User: The target is a bacterial thioredoxin: MEKISLADLDQKLLSSTFVILDFSSPGCAPCQKIAQGLPALLAELHPAAITAYEVDITREALIASRFFVLGVPTLILFKEGLEIGRFNSLPKTDTIKRLLS

The starting antibody Fv is: VH: QVQLQESGPGLVKPSETLSLTCTVSGGSISGSVWSWIRQPPGKGLEWIGYINYLGRTKYNPSLKSRVTISVDTSKKQFSLKLSSVTAADTAVYYCARVDFLLRGPGLDIWGQGTMVTVSS VL: QSALTQPASVSGSPGQSITISCTGTSSDVGDYNYVSWYQQHPGKAPKFMIYDDSKRASGVSNRFSGSKSGNTASLTISGLQAEDEADYYCSSDTSTTPFAFGGGTKLTVL

Modelled complex:
């Protein structure tokens, strides 16, 4: 999963109609579970155009602070650059489908 | 070492605005979230709100209509204004840092606290 | 009312172990809602003690340990000392506020 930096953030948030930011840190076992499960979730959401990026909060504190990410794991779903959902675990496919409509 | 210090008037008249400043020393205000907390005498801790370096805020819903938190990154300060105060707003007021490097929110650094009394 | 429920008081004798509980709903104190603990002596600011449910903050004695089972987080103090007499607060993000404290527990060392 592509990692992003603050310099790229605004461009990446508009890279698809829907964007997921996956906030993580090194050695976070729940974060690894989300990263492992996220590709299958995105495949189930086909044909929705969703792009996912990883944010390492130990390297990108300004991104975490911008979105009030106070811990990991955190997934944030954006539509056209605006936050529409936030989760502390990998959400079920139906939960995401309702937010995409 | 990052240190926080609250400052402002200790006595505020009813119906007026309580105004406090927290000064951050020994570090940068950017990259963290900064919080206000209060504690009425003999009672528990109550979270008021927090602010980030862009000036974006989140507030306790019970106080939201009366609270404004602001930040001045160049002065390394953030502030609290609480409008229309009553005796119920008498408390020790703390500022604190929210640590983003933890799993879950943690207030890892606290100021000493400042007592604010609301009285005629 | 706090979304996080703590006992109002607990007591123990020097050298004993005691446990302070912090109970919420599964959305407030579940597998993915991490709990922190704070110690507050009278007239002083709270001190950050435990984060991530079980990890000790820098400089905190290993007599303090945190755990979580189901919807209950616990702070355990072993080898109880007179200086441990204080108020203890848990905290978490909750469904109703981005950040909330429990009601606090007064620990008395007899």
């Amino acid at each position: 999963m592509e990692k992003i930096s603050l310099a790229d953030l605004d461009q990446k948030l508009l890279s698809s109609t829907f964007v997921i930011l996956d906030f993580s840190s090194p050695g976070c076992a729940p974060c690894q579970k989300i990263a492992q499960g996220l590709p299958a979730l995105l495949a189930e959401l086909h044909p929705a155009a969703i792009t996912a990026y990883e944010v390492d909060i130990t390297r990108e504190a300004l991104i975490a602070s911008r979105f009030f990410v106070l811990g990991v794991p955190t997934l944030i779903l954006f539509k056209e650059g605006l936050e529409i959902g936030r989760f502390n675990s990998l959400p079920k496919t139906d939960t995401i489908k309702r937010l995409l409509s | 070492q990052v240190q926080l210090q609250e400052s402002g008037p200790g006595l505020v008249k009813p119906s007026e605005t309580l105004s406090l400043t927290c000064t951050v020393s020994g570090g940068s205000i950017s990259g963290s979230v900064w919080s206000w907390i209060r504690q009425p005498p003999g009672k528990g801790l109550e979270w008021i709100g927090y602010i980030n370096y862009l000036g974006r805020t989140k507030y306790n819903p019970s106080l939201k209509s009366r609270v404004t938190i602001s930040v001045d990154t160049s002065k390394k300060q953030f502030s609290l204004k609480l409008s229309s105060v009553t005796a119920a707003d008498t408390a020790v007021y703390y500022c604190a840092r929210v640590d983003f490097l933890l799993r879950g929110p943690g207030l890892d650094i606290w100021g000493q606290g400042t007592m604010v009394t609301v009285s005629s | 009312q706090s979304a996080l429920t703590q006992p109002a008081s607990v007591s123990g004798s020097p050298g004993q172990s005691i446990t302070i509980s912090c109970t919420g709903t599964s959305s407030d104190v579940g597998d993915y809602n991490y709990v922190s603990w704070y110690q507050q002596h009278p007239g002083k600011a709270p001190k950050f003690m435990i984060y991530d449910d079980s990890k000790r903050a820098s400089g905190v004695s290993n007599r303090f340990s945190g755990s979580k089972s189901g919807n209950t987080a616990s702070l355990t103090i072993s080898g109880l000392q007179a200086e441990d007499e204080a108020d203890y607060y848990c905290s978490s993000d909750t469904s109703t506020t981005p950040f909330a404290f429990g009601g606090g527990t007064k620990l008395t060392v007899l």

Where does it sit?

Reply: Mainly on the target's helical stretch from Leu62 to Arg66 and the following loop, Phe68 to Val72. The heavy chain covers these, while the light chain reaches target Asn88 and Ser89. Numbering runs sequentially along each chain, not by an antibody scheme. Every structure and outcome here is computed, and none is measured.

User: Heavy Gly104, in CDR-H3, grazes target Leu70, Gly71 and Val72. True or false: the G104R variant would outperform the starting design.

Reply: False, the two are predicted to tie. Arginine only brushes the same residues and target Pro73. Heavy Arg103 gains a backbone hydrogen bond with target Val72, but heavy Leu101 leaves target Thr58. The start remains the incumbent.

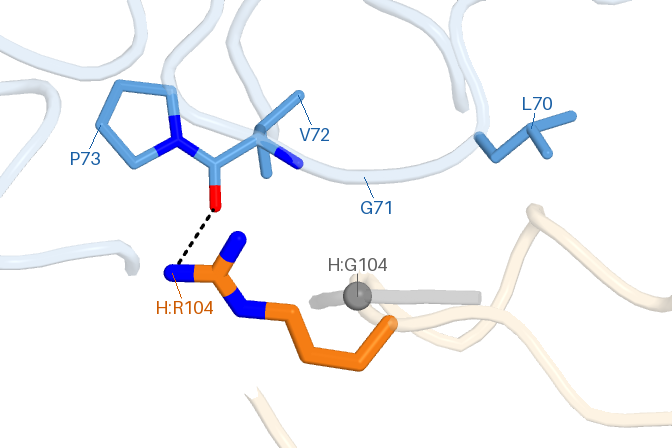
Heavy G104R beside target Leu70 to Pro73, with the old side chain gray, the new one orange and target residues blue. Here and below, any dashes link polar atoms that lie close in one sampled model; some don't hold up in repeat predictions, and the text doesn't count them.

User: Heavy Ile51, in CDR-H2, hardly reaches target Phe68. Should I worry that I51P might wreck binding?

Reply: Yes, binding is predicted to worsen, and the mutation is dropped. The variant has no reliable pose, so its contacts are uncertain. Proline may distort the strand that supports heavy Tyr50 and Asn52.

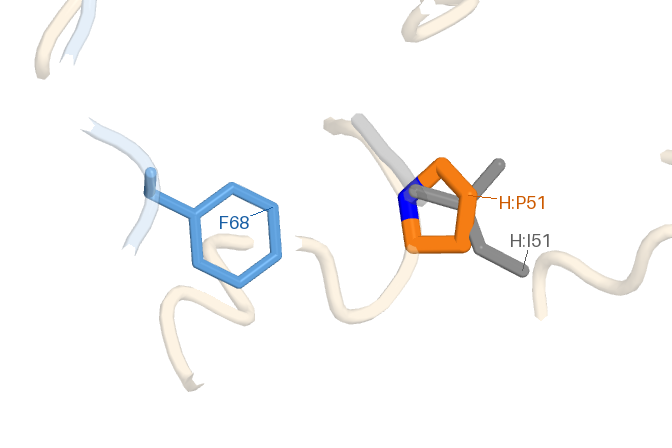
Heavy I51P near target Phe68, with the variant laid onto the earlier design's pose.

User: Heavy Pro105, in CDR-H3, rests against target Leu70. Does P105I improve binding?

Reply: No, it is predicted to be roughly neutral, so proline stays. Isoleucine also rests on Leu70, apparently one nonpolar contact replacing another, with some reshuffling elsewhere.

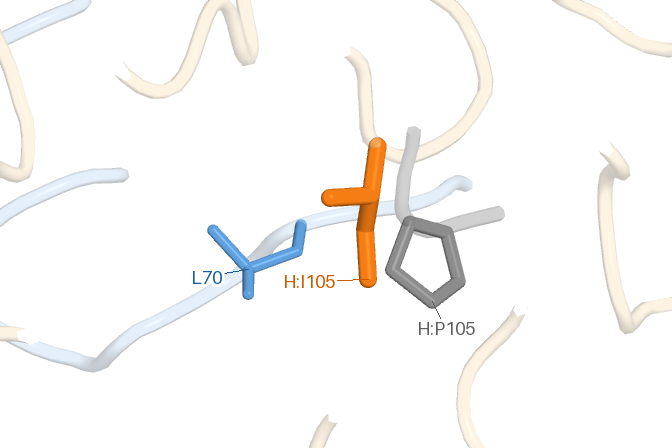
Heavy P105I beside target Leu70.

User: Heavy Arg103, in CDR-H3, lies against target Val72. What happens to affinity with R103F?

Reply: Predicted affinity rises, and this variant becomes the incumbent. Phenylalanine keeps the Val72 contact, reaches target Cys28 and forms a backbone-to-backbone hydrogen bond with Val72. An aromatic ring probably suits this nonpolar patch better than a charged side chain.

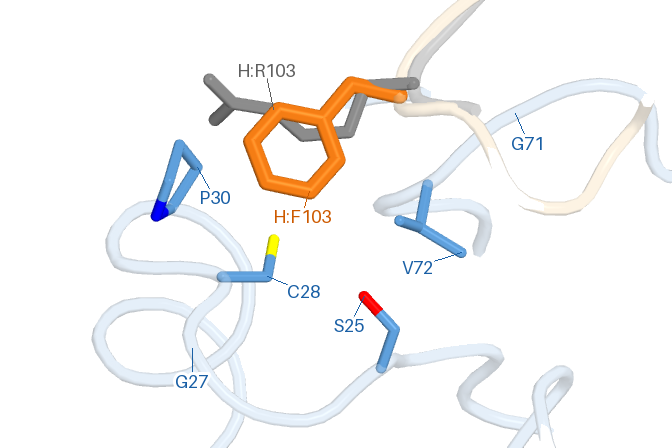
Heavy R103F among target Ser25, Gly27, Cys28, Pro30, Gly71 and Val72.

User: Heavy Pro105 still rests on target Leu70. Gain, loss or no change from P105A?

Reply: A predicted gain, so Ala105 joins Phe103 in the incumbent. Alanine keeps the contact and adds a backbone-to-backbone hydrogen bond with Leu70. Heavy Leu102 also gains a backbone hydrogen bond to target Ser25, and Phe103 reaches target Gly27. Proline lacks the amide hydrogen needed to donate a bond. Isoleucine has one but made no such bond, so small size probably matters too.

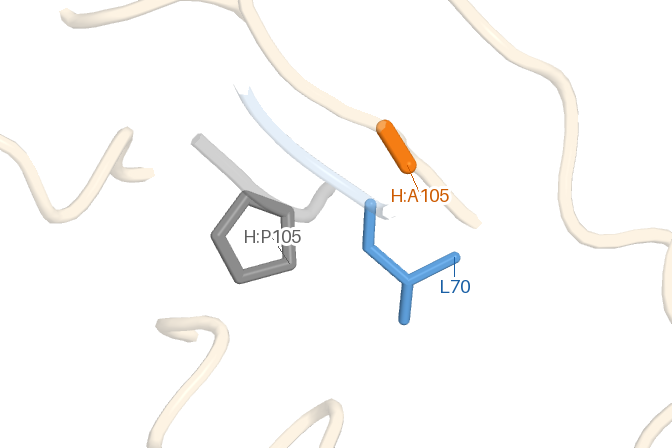
Heavy P105A beside target Leu70.

User: Light Asn33, in CDR-L1, has no lasting target contact. True or false: N33H would outperform the incumbent.

Reply: False, a tie is predicted, and asparagine stays. Histidine hydrogen-bonds to target Asn88, while heavy Lys58 loses touch with target Phe68. A new hydrogen bond may merely replace one with water.

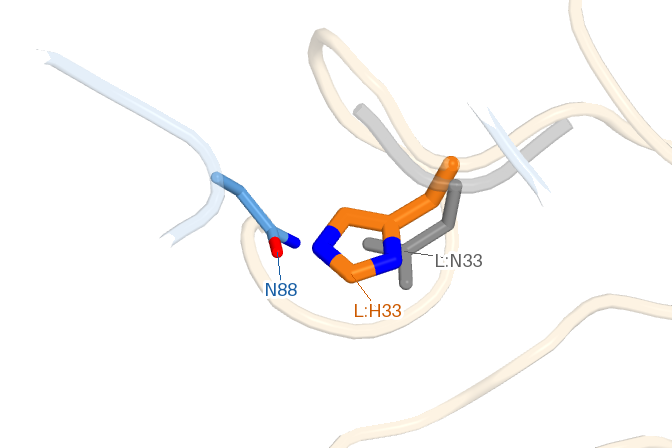
Light N33H beside target Asn88.

User: Heavy Tyr50, in CDR-H2, lies against target Phe68 and Leu70. I'm worried about Y50L. Should I be?

Reply: No, it seems to leave predicted binding alone, and the incumbent stands. Leucine keeps Phe68 but gives up Leu70, which light Pro98 now touches, perhaps compensating.

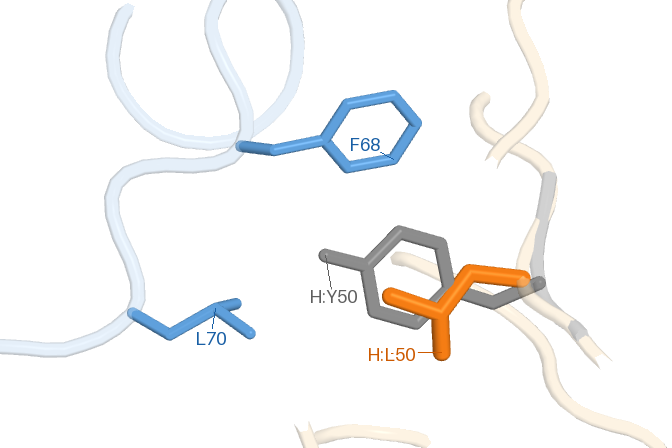
Heavy Y50L beside target Phe68 and Leu70.

User: Heavy Leu101, in CDR-H3, now just skims target Ile57 and Thr58. Does L101R improve binding?

Reply: No, predicted binding gets worse, so leucine stays. Arginine skims only Ile57, and light Tyr34 loses contact with target Gly71. Such small changes don't clearly explain the result.

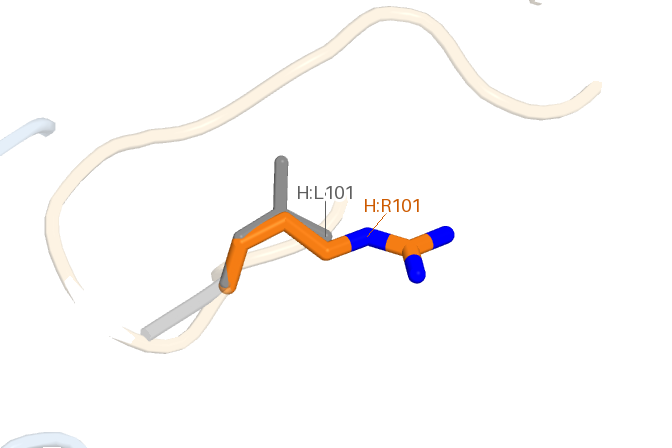
Heavy L101R, with no target residue close enough to be drawn.

User: Light Tyr32, in CDR-L1, sits against target Pro30, Pro73 and Asn88. What happens to affinity with Y32H?

Reply: It is predicted to rise, and the incumbent takes on His32. Histidine gives up both prolines, stays against Asn88 and hydrogen-bonds to its backbone. The smaller ring likely places a polar nitrogen where that backbone can use it.

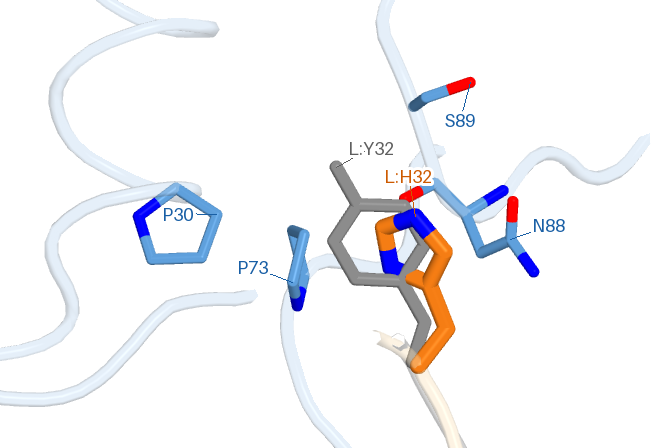
Light Y32H with target Pro30, Pro73, Asn88 and Ser89.

User: Heavy Leu54, in CDR-H2, leans on target Arg66. Gain, loss or no change from L54D?

Reply: A predicted loss, so leucine stays. Despite the opposite charges, aspartate scarcely reaches Arg66 and forms no salt bridge. Heavy Tyr53 and Arg56 also lose their hydrogen bonds to the backbones of target Leu62 and Arg66. Leucine probably steadies this loop against the arginine's nonpolar stem.

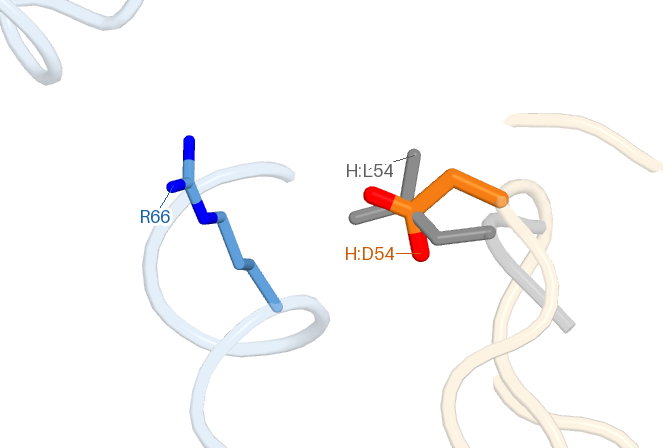
Heavy L54D beside target Arg66.

User: Heavy Leu102, in CDR-H3, hydrogen-bonds through its backbone to target Ser25. True or false: L102N would outperform the incumbent.

Reply: False, it is predicted to underperform and is dropped. The pose shifts, asparagine holds no stable target contact, and heavy Phe103 leaves target Gly27. Although the bond comes from the backbone, leucine's side chain may help position it.

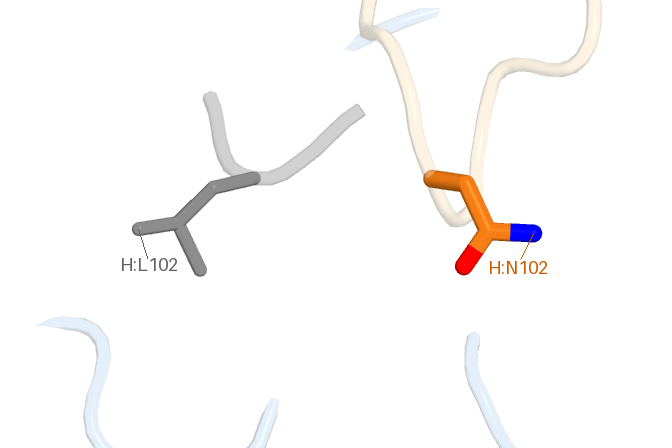
Heavy L102N, with the old binder laid onto the new pose and no target residue close enough to be drawn.

User: Heavy Arg56, in CDR-H2, touches target Phe68 and hydrogen-bonds to the backbone of target Arg66, close to its like charge. Should I worry about R56E?

Reply: Yes, binding is expected to weaken, so arginine stays. Glutamate keeps the Phe68 contact but loses the hydrogen bond and gains no salt bridge. A negative charge may sit poorly near the backbone carbonyl there.

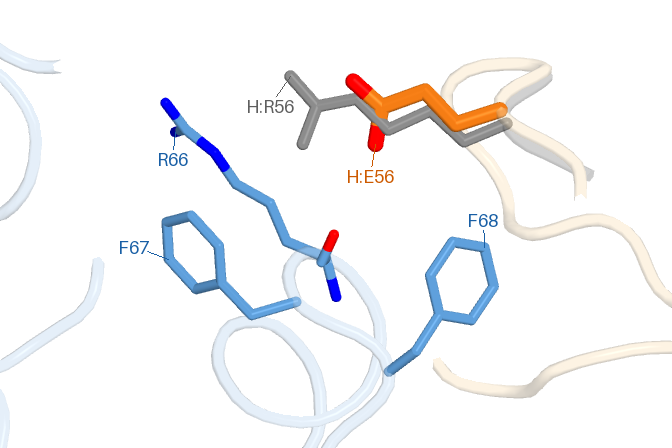
Heavy R56E beside target Arg66, Phe67 and Phe68.

User: Heavy Ala105 touches target Leu70, and their backbones share a hydrogen bond. Does A105I improve binding?

Reply: No, predicted binding is far worse, and alanine stays. Isoleucine still touches Leu70, but the bond disappears. Light His32 loses its bond to target Asn88, and light Tyr34 and Asp93 lose target Gly71 and Leu70. The branched side chain probably prevents a close approach. That fits its earlier tie with proline, which had no such bond to lose.

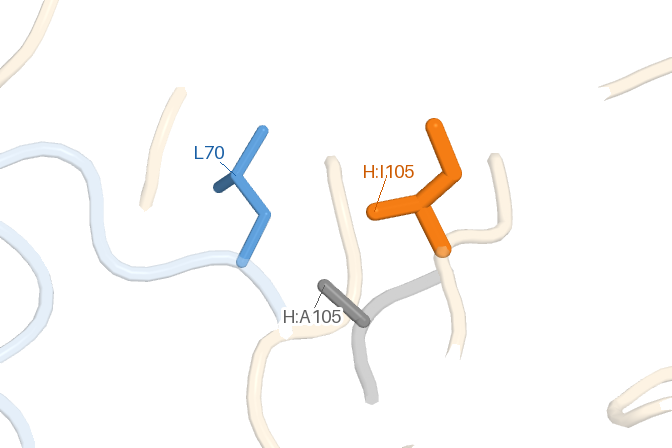
Heavy A105I beside target Leu70.

User: Heavy Arg56 still touches target Phe68 and bonds to the target's Arg66 backbone. What happens to affinity with R56Q?

Reply: Predicted affinity holds steady, and the incumbent is unchanged. Like glutamate, glutamine keeps Phe68 and loses the bond, so that loss alone cannot explain R56E. Relief from charge repulsion may offset it here, while glutamate's negative charge seems to carry its own cost.

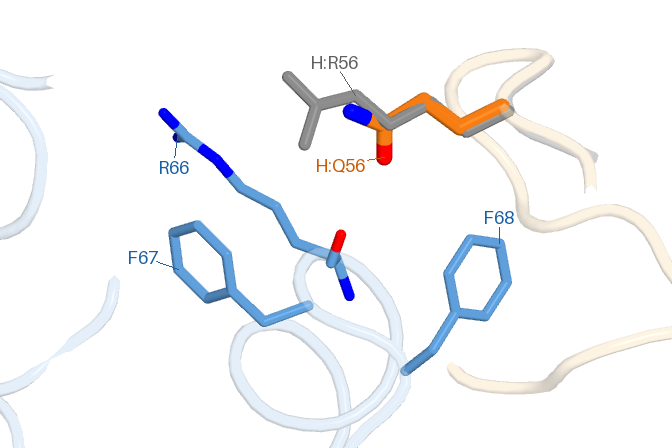
Heavy R56Q beside target Arg66, Phe67 and Phe68.

User: Heavy Phe103 covers target Gly27, Cys28 and Val72, with a backbone hydrogen bond to Val72. Gain, loss or no change from F103D?

Reply: A large predicted loss, so phenylalanine stays. Aspartate retains both interactions with Val72 but leaves Gly27 and Cys28. Heavy Leu102 loses its bond to target Ser25, and light Tyr34 and Asp93 again lose their Gly71 and Leu70 contacts. With both charged residues trailing phenylalanine, nonpolar coverage looks decisive.

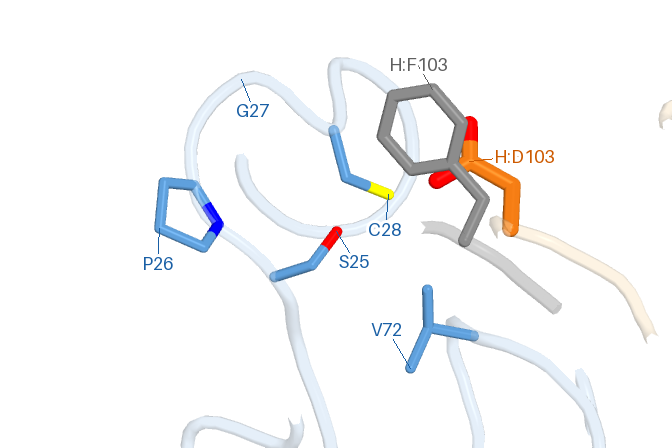
Heavy F103D with target Ser25 to Cys28 and Val72.

User: Which design comes out best overall?

Reply: The one carrying heavy R103F + heavy P105A + light Y32H. It is predicted to bind far better than the start, with a confidently modelled interface. Its sequence is: VH: QVQLQESGPGLVKPSETLSLTCTVSGGSISGSVWSWIRQPPGKGLEWIGYINYLGRTKYNPSLKSRVTISVDTSKKQFSLKLSSVTAADTAVYYCARVDFLLFGAGLDIWGQGTMVTVSS VL: QSALTQPASVSGSPGQSITISCTGTSSDVGDHNYVSWYQQHPGKAPKFMIYDDSKRASGVSNRFSGSKSGNTASLTISGLQAEDEADYYCSSDTSTTPFAFGGGTKLTVL

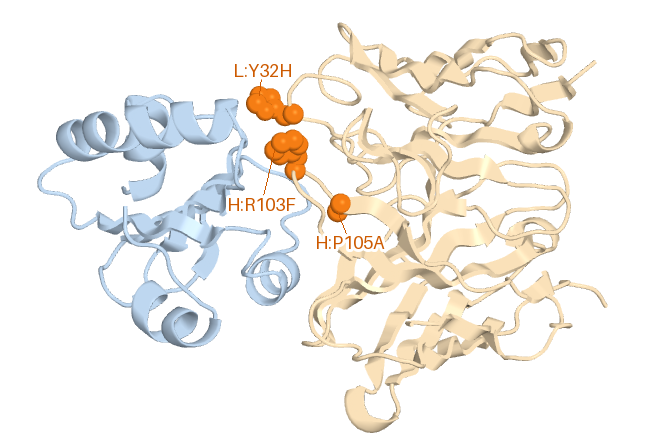
The whole final complex, with the target pale blue, the binder pale orange and side chains that differ from the start as orange spheres.

User: So what does this target want from a binder?

Reply: The predictions favor a CDR-H3 lying close enough to pair its backbone with target Leu70 and Val72. That calls for a small residue such as alanine at heavy 105, and a nonpolar ring at heavy 103 covering target Gly27, Cys28 and Val72. Leucine is preferred to arginine at heavy 101 and to asparagine at heavy 102. At light 32, histidine is favored, bonding to the target's Asn88 backbone.

Along the target's helix, heavy Tyr53 and Phe100 make contact, though neither is varied here, and leucine at heavy 54 suits target Arg66. Beside target Phe68, heavy 50 tolerates tyrosine or leucine, and heavy 56 arginine or glutamine.

The predictions argue against proline at heavy 51, proline or isoleucine at heavy 105, charge at heavy 103, and acidic residues at heavy 54 or 56, however inviting target Arg66 looks.